# Fitting an antibody to the strands and loops of ThiS

How do you grip a surface that is part oily and part charged? This site on the sulfur carrier protein ThiS, from Rhodospirillales, places small hydrophobic side chains beside asparagine, lysine, glutamate and arginine. A binder has to cover the first group without leaving the second stripped of water and short of partners.

The structures and outcomes described here are all computed, not measured.

Target sequence: MMINVNGKDRQPGDYALTSIMAADGIDPQARGIAVALNGTVLPRARWADTVLSPGDKVEIVKVLQGG

Starting antibody Fv: VH: QVQLVQSGAEVKKPGASVKVSCKASGYTFTDDVINWVRQATGQGLEWMGWIFPDDGLTGYAQKFQGRVTMTRNTSISTAYMELSSLRSEDTAVYYCARWGGGYGGDPGGYWGQGTTVTVSS VL: QSVLTQPPSVSAAPGQKVTISCSGSSSISPYNYFSWYQQLPGTAPKLLIYDNNKRPSGIPDRFSGSKSGTSATLGITGLQTGDEADYYCGTGLSSLNLAYVFGGGTKLTVL

A model of the two together, with the target as the first chain:
């Protein structure tokens, strides 16, 4: 069953959000990363406990922070 | 009980800035996102941006990019929204809100009481 | 051009059922989840429905939500005069800032 990650459908081996991030080379501890699950921003505190379901959409973006 | 308590009403002249505070209690402040939403009299809700209190990361609506700054002070569980270069069109009630899920699948969805900002000459 | 379009008003008699539509533009992903908010006169908005069809604790089951593609529907049965309010749908936008958007709102009158 497929999920959508950053606009691309894929069938991951592990549906944990942090595993999906790692598979894309994204360190969950890195600063400046924001995640939305099904169109709603997901706070970092929820990432470790988030397991995606088939049909879910996750967006993982680098957010630019201006001073 | 989750509570978001906002600072009091403000009256400002065009060109000034306003900083609205939102003090959170009843949950771990750094666990959830704070959103800022405004509503002019007789108008709908307008999303302004979000802040992650944990690391201070923000996302702003394009309309407010360059004029809005969202910050927080985690030691007092308080989020802030500052809007600069005020115009009469910025006259509105400003809300902070914790939305998204509560831990364990019940989001709760909590809003502050609102802060009226009036911009007039 | 609203990204989320709602009828400006709906009305029904006490005890009846009403639905409020929220139609997403082509910019809304079919994966997006919708929320619904109630705003009683002079008060802050209150979350009624999240994740398309889930109710927060304390929201009675006469409030229901559903989604079809990029459109969402709020259903209210057993209408009470206390249900007179403005109702807003909301969803996220796919963007670098992970933006959010509300519909224009629907005034419900209970006649």
């Amino acid at each position: 069953m497929m999920i959508n990650v950053n606009g691309k459908d894929r069938q991951p081996g592990d549906y944990a959000l942090t595993s999906i991030m790692a598979a894309d080379g994204i360190d969950p501890q890195a600063r400046g990363i924001a995640v939305a699950l099904n169109g709603t921003v997901l706070p970092r505190a929820r990432w470790a406990d988030t397991v995606l379901s088939p049909g879910d959409k996750v967006e993982i973006v680098k957010v630019l922070q201006g001073g | 009980q989750v509570q978001l308590v906002q600072s009091g009403a403000e009256v400002k002249k065009p060109g000034a800035s306003v900083k609205v505070s939102c003090k959170a209690s009843g949950y771990t402040f750094t666990d959830d996102v704070i959103n800022w939403v405004r509503q002019a009299t007789g108008q709908g809700l307008e999303w302004m941006g979000w802040i992650f209190p944990d690391d201070g990361l923000t996302g702003y609506a394009q309309k407010f990019q360059g004029r809005v700054t969202m910050t927080r002070n985690t030691s007092i569980s308080t989020a802030y929204m500052e809007l600069s270069s005020l115009r009469s069109e910025d006259t509105a009630v400003y809300y902070c809100a914790r939305w998204g899920g509560g831990y364990g699948g019940d989001p709760g969805g909590y809003w502050g009481q609102g802060t009226t900002v009036t911009v007039s000459s | 051009q609203s990204v989320l379009t709602q009828p400006p008003s709906v009305s029904a008699a006490p005890g009846q059922k009403v639905t409020i539509s929220c139609s997403g533009s082509s910019s809304i992903s079919p994966y997006n989840y919708f929320s619904w908010y109630q705003q009683l006169p002079g008060t802050a908005p209150k979350l009624l429905i999240y994740d398309n069809n889930k109710r927060p604790s304390g929201i009675p089951d006469r409030f229901s939500g559903s989604k079809s593609g990029t459109s969402a529907t709020l259903g209210i049965t057993g209408l009470q005069t206390g249900d007179e309010a403005d109702y807003y749908c909301g969803t996220g936008l796919s963007s670098l800032n992970l933006a959010y958007v509300f519909g224009g709102g629907t005034k419900l009158t209970v006649l």

Numbering runs sequentially along each chain, not by an antibody scheme. At the start, heavy W50 and light L98 cover target A34 and V41, while light S94 hydrogen bonds to target K57 and E59. Each mutant is built on the best design so far and compared with it, and only improvements carry forward.

## 1. Heavy L57F + light S29T + light Y33R

Problem: Heavy L57 rests on target G32, A34, V63 and Q65. Light S29 grazes target K57, and light Y33 meets target N38. Which way do these mutations push predicted binding?

Solution: Downward, so the starting design stays. The mutant has no reliable modelled pose, leaving no contacts to explain the loss.

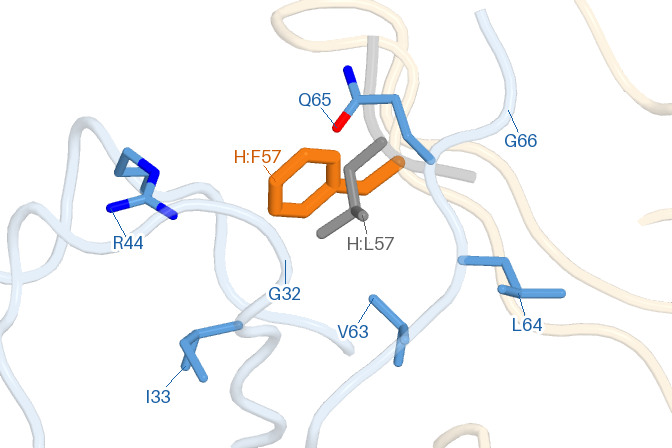
Heavy L57F near target G32, V63 and Q65, with the old side chain gray, the new one orange and target residues blue. Only one of the repeated predictions is pictured each time, with dashes for its possible hydrogen bonds; the text goes by what most predictions agree on, which may be fewer bonds.

## 2. Heavy G100L + light L96Q

Problem: Heavy G100 in CDR-H3 brushes target T40, and light L96 in CDR-L3 brushes target V61 and V63. True or false: this pair is predicted to impair recognition?

Solution: False. Predicted recognition improves, and both mutations carry forward. Heavy L100 still only brushes target T40, while light Q96 adds a faint contact with target K62. Elsewhere, light Y31 gains target I3 and heavy L57 loses target A34. Glutamine may suit this partly polar edge, but neither mutation is isolated.

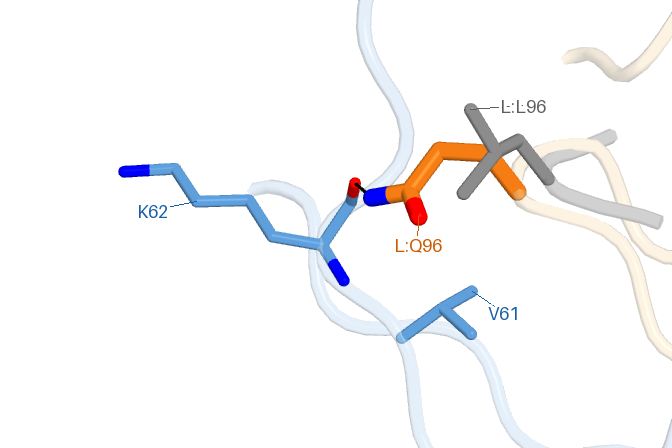
Light L96Q beside target V61 and K62.

## 3. Heavy D32Y + light Q96L

Problem: Heavy D32 in CDR-H1 forms a salt bridge with target R46, and light Q96 skims target V61, K62 and V63. Would this pair be a gain or a loss?

Solution: A large predicted loss, with no dependable pose. Leucine at light 96 is tolerated in the starting design, so suspicion falls on removing the negative charge, though that is an inference.

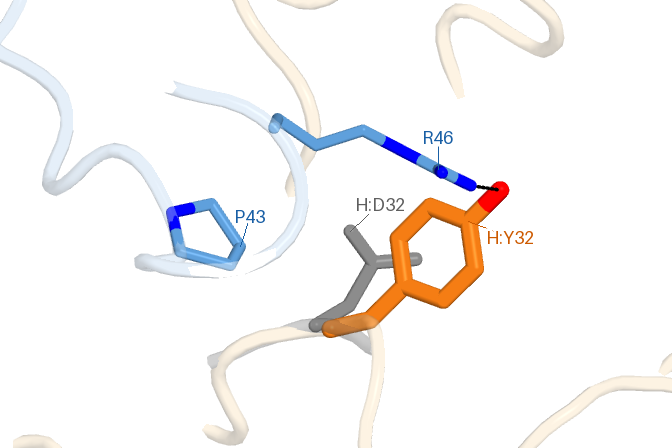
Heavy D32Y beside target P43 and R46.

## 4. Heavy D31F + light S29L

Problem: Heavy D31 lies at the fringe of target P43, A45 and R46, and light S29 just reaches target K57. Is this pair bad news for binding?

Solution: Yes, predicted binding suffers badly, and the pose is uncertain. Both mutations put greasy bulk near positive charges, which may be a poor match.

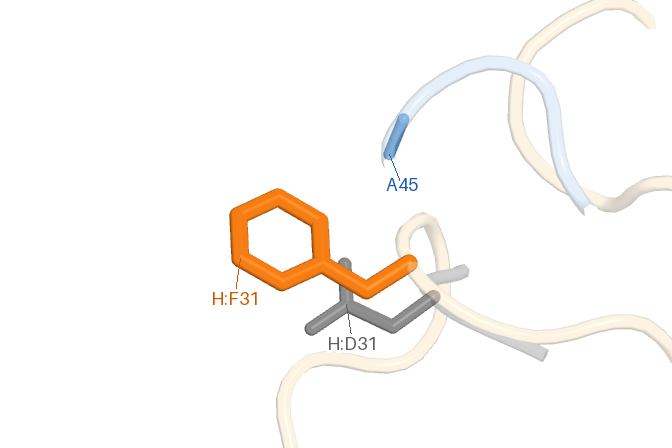
Heavy D31F beside target A45.

## 5. Heavy G101Q + light N32E + light G92L

Problem: Heavy G101 grazes target T40, light N32 hydrogen bonds to target K57, and light G92 skims target G39 and K57. In which direction does binding move?

Solution: Downward, by prediction. Light E32 forms a salt bridge with target K57, light L92 presses on target G39, and heavy Q101 makes only glancing contacts. However, light Y31 and Y33 both lose target G55, and the former also loses target I3. The new contacts may not repay that disturbance to CDR-L1.

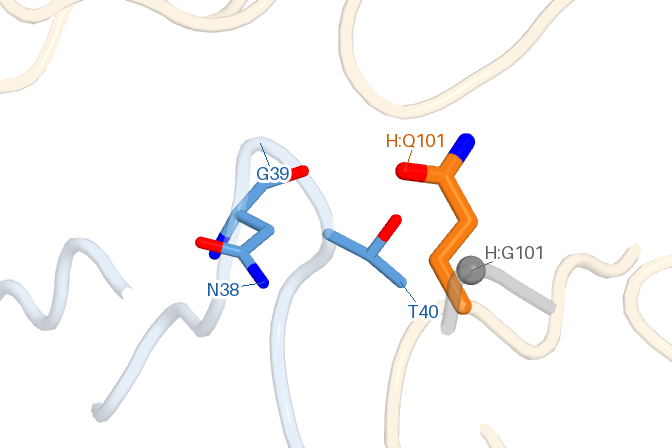
Heavy G101Q beside target N38, G39 and T40.

## 6. Light Y33Q

Problem: Light Y33 in CDR-L1 lies against target N38, G55 and D56, and hydrogen bonds to the G55 backbone. Is it true that glutamine would impair recognition?

Solution: No, predicted recognition stays about steady, and tyrosine remains. Light Q33 keeps both the backbone bond and the contact with target N38, suggesting that the ring's wider reach is dispensable.

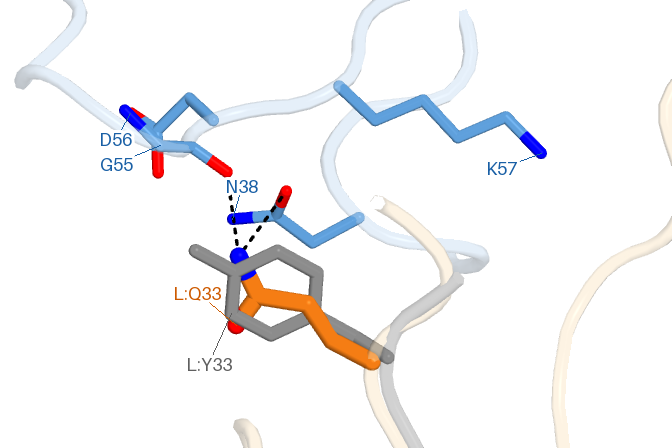
Light Y33Q beside target N38, G55, D56 and K57.

## 7. Light S29A

Problem: Light S29 in CDR-L1 makes only slight contact with target K57. Would removing its hydroxyl be a gain or a loss?

Solution: A predicted loss. Alanine makes no lasting target contact, and light Y31, light Y33 and heavy W50 lose target I3, G55 and V63, respectively. Serine may help shape the loop, which would also fit the setbacks in mutants carrying threonine or leucine here.

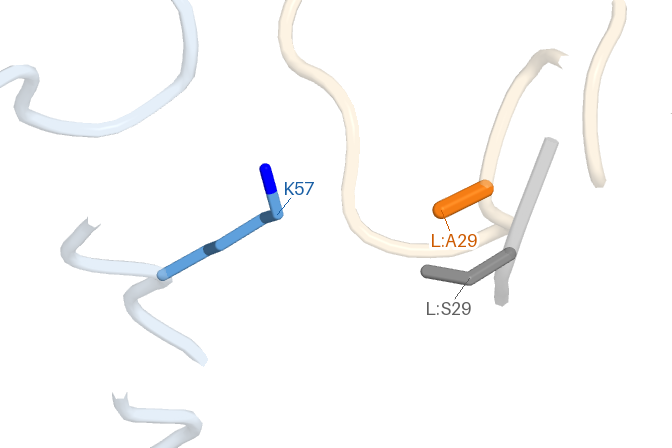
Light S29A beside target K57.

## 8. Heavy L57V + heavy G101D + heavy Y103F

Problem: Heavy L57 covers target G32 and V63, heavy G101 grazes target T40, and heavy Y103 leans on target L42, P43 and R46. Do these mutations spell trouble?

Solution: Yes, computed binding suffers. Heavy F103 keeps the ring's contacts and adds a backbone hydrogen bond to target R46. But the shorter heavy V57 loses target G32, and heavy D101 finds no steady partner. Either could contribute to the decline.

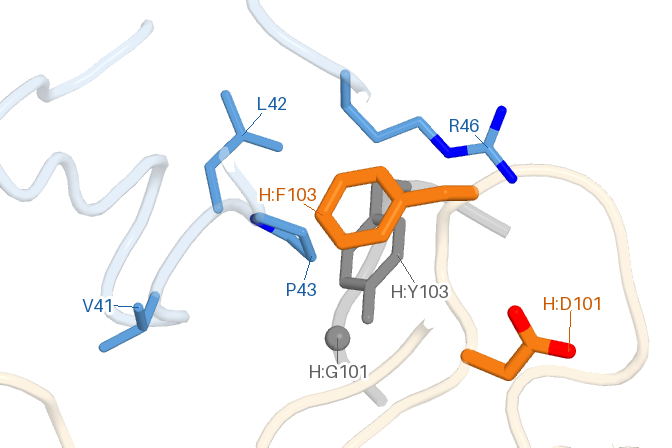
Heavy Y103F + heavy G101D near target V41, L42, P43 and R46, with the old binder laid onto the new pose.

## 9. Heavy F52M + heavy W99L + light Y33W

Problem: Heavy F52 in CDR-H2 covers target V41, L42 and P43, and heavy W99 brushes target T40. Light Y33 holds target N38, G55 and D56. Which way does this trio push binding?

Solution: Upward in the prediction, making this the best design so far. Light W33 keeps tyrosine's contacts and adds a hydrogen bond to target N38. Heavy M52 retains target P43, heavy L99 has no steady target contact, and heavy W50 loses target V63, while heavy L100 settles onto target T40. That snugger fit and the new bond may both help, but the credit cannot be divided.

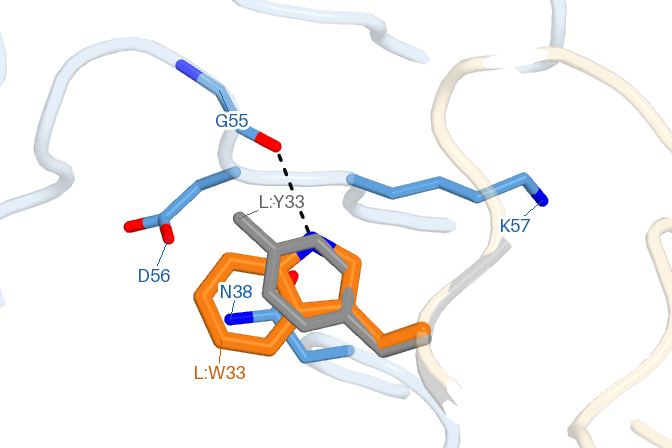
Light Y33W beside target N38, G55, D56 and K57.

## 10. Heavy V33T + light S94W + light Q96Y

Problem: Heavy V33 touches target V41. Light S94 hydrogen bonds to target K57 and E59, and light Q96 to the backbone of target K62. True or false: this mutant would impair recognition?

Solution: True, predicted recognition falls sharply. Heavy T33 still meets target V41, light W94 lies against target A36, G39 and E59, and light Y96 against target K62. The old hydrogen bonds vanish, and heavy W50 loses target V41 amid other shifts. Aromatic bulk seems a poor substitute for polar partners here.

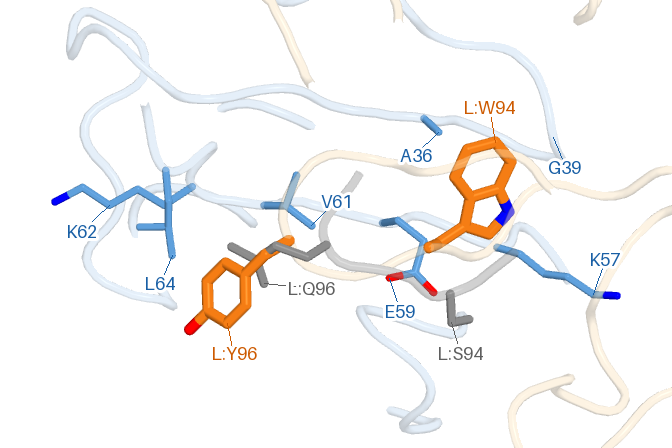
Light S94W + light Q96Y near target A36, G39, K57, E59 and K62.

## 11. Heavy L100P + light G92A

Problem: Heavy L100 sits against target G39 and T40, and light G92 just reaches target G39. Is this pair a gain or a loss?

Solution: A large predicted loss, without a trustworthy pose. Adding proline and removing glycine both restrict the backbone, so either might distort its loop.

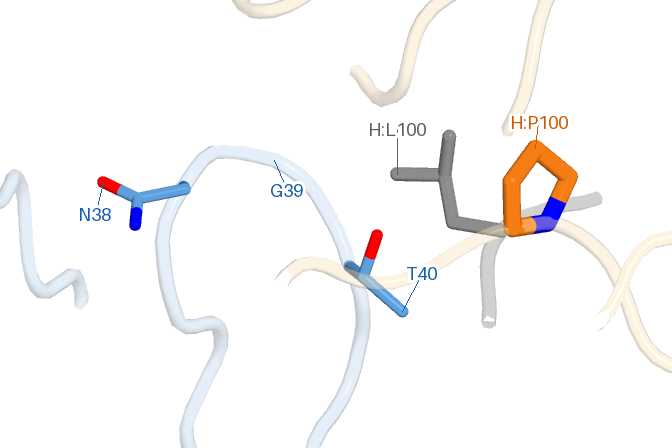
Heavy L100P beside target N38, G39 and T40.

## 12. Heavy Y103D

Problem: Heavy Y103 in CDR-H3 now rests on target L42. Is aspartate bad news here?

Solution: Yes, modelled binding weakens. Heavy D103 has no stable target contact, and CDR-L1 trades several contacts, losing the original hydrogen bond from light W33 to target N38 but gaining one between their backbones. A short, charged side chain probably cannot replace a ring against leucine.

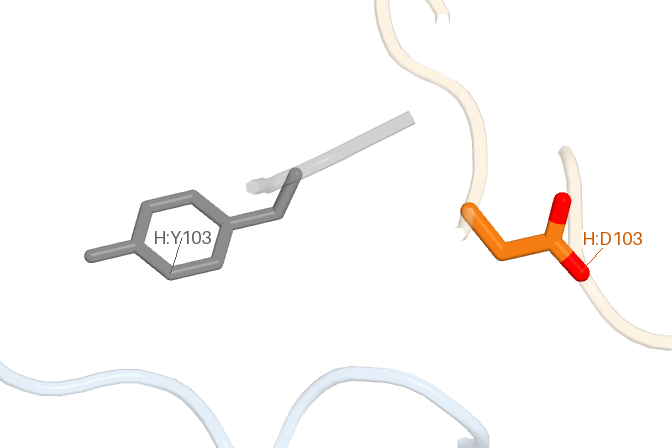
Heavy Y103D, with the old binder laid onto the new pose and no target residue close enough to draw.

## 13. Heavy V33R + heavy Y103I + light G92H

Problem: Heavy V33 and Y103 contact target V41 and L42, respectively, and light G92 skims target G39. Where do these mutations send binding?

Solution: Far downward, by prediction, and no clear pose emerges. Arginine and histidine might crowd spaces suited to small residues, but the cause is unresolved.

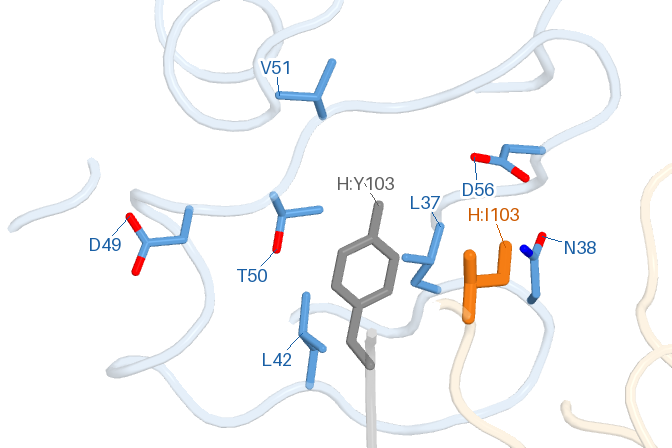
Heavy Y103I near target L37, N38 and L42, with the mutant laid onto the earlier design's pose.

## 14. Light W33H

Problem: Light W33 covers target N38, G55 and D56, hydrogen bonding to N38 and the G55 backbone. Is it true that histidine would impair recognition?

Solution: No, predicted recognition improves, and histidine is kept. It retains the packing and hydrogen bond with target N38 while releasing target G55 and D56. A compact ring may make that bond more comfortably than tryptophan does, whereas neither tyrosine nor glutamine forms it.

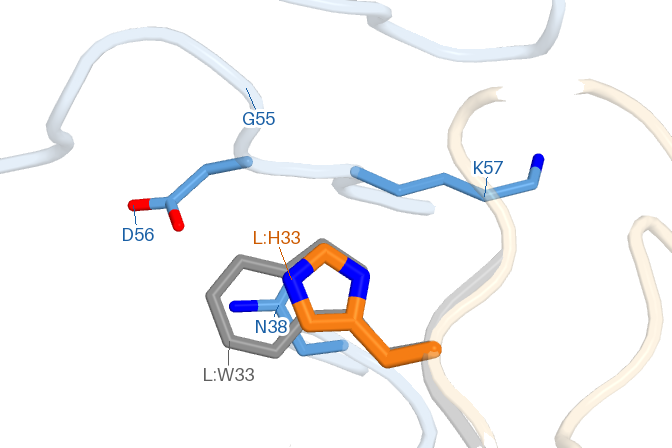
Light W33H beside target N38, G55, D56 and K57.

## 15. Light Y31F

Problem: Light Y31 in CDR-L1 spans target I3, N4, D9, G55 and K57. Would phenylalanine be a gain or a loss?

Solution: Neither, in the prediction, so tyrosine stays. Light F31 keeps those contacts and adds target M2, while heavy Y103 loses target L42. The ring appears to matter more than its hydroxyl.

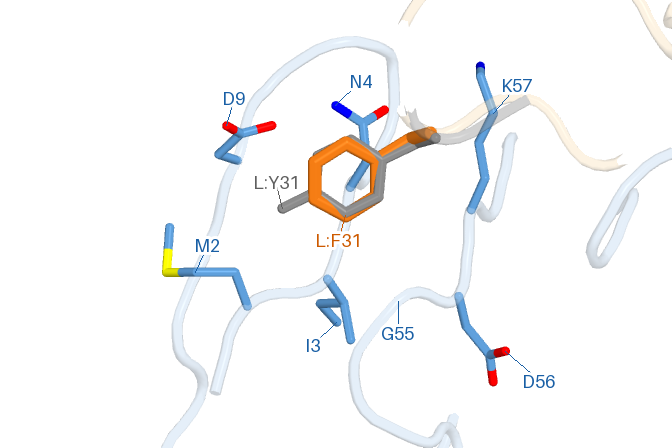
Light Y31F near target M2, I3, N4, D9, G55 and K57.

## What ThiS wants from a binder

The best design overall is mutant 14, carrying heavy F52M + W99L + G100L and light Y33H + L96Q. It is predicted to bind far better than the start, with a confidently modelled interface.

Final sequence: VH: QVQLVQSGAEVKKPGASVKVSCKASGYTFTDDVINWVRQATGQGLEWMGWIMPDDGLTGYAQKFQGRVTMTRNTSISTAYMELSSLRSEDTAVYYCARLLGGYGGDPGGYWGQGTTVTVSS VL: QSVLTQPPSVSAAPGQKVTISCSGSSSISPYNHFSWYQQLPGTAPKLLIYDNNKRPSGIPDRFSGSKSGTSATLGITGLQTGDEADYYCGTGLSSQNLAYVFGGGTKLTVL

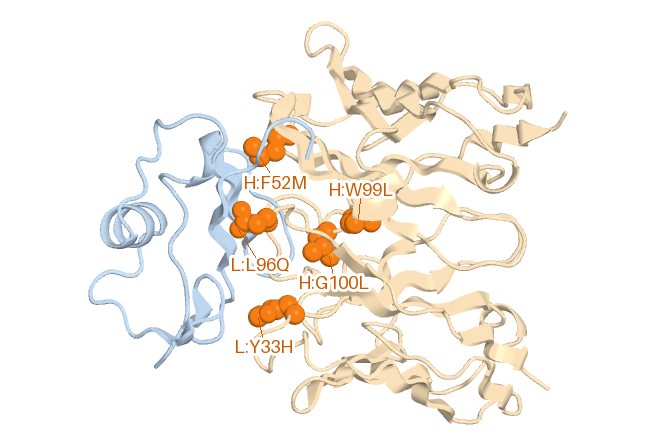
The final complex, with the target pale blue, the binder pale orange and side chains that differ from the start as orange spheres.

The predictions favor a hydrophobic center. Light L98 and heavy W50 cover target A34 and V41, with heavy V33 and M52 also meeting V41. Around them, heavy L57 reaches target G32 and V63, heavy L100 meets target T40, and the ring of heavy Y103 rests on target L42.

At the polar rim, they favor compact hydrogen bonding partners: light H33 for target N38, light S94 for target K57 and E59, and light Q96 for the target K62 backbone. Light 31 accepts tyrosine or phenylalanine, and light 29 prefers serine despite scarcely touching the target.

The clearest changes to avoid are alanine at light 29 and aspartate at heavy 103, each tested alone. Combined mutants also caution against replacing heavy D31 or D32 near target R46, enlarging light G92 or heavy G101, placing proline at heavy 100, or trading the CDR-L3 hydrogen bonds for aromatic bulk.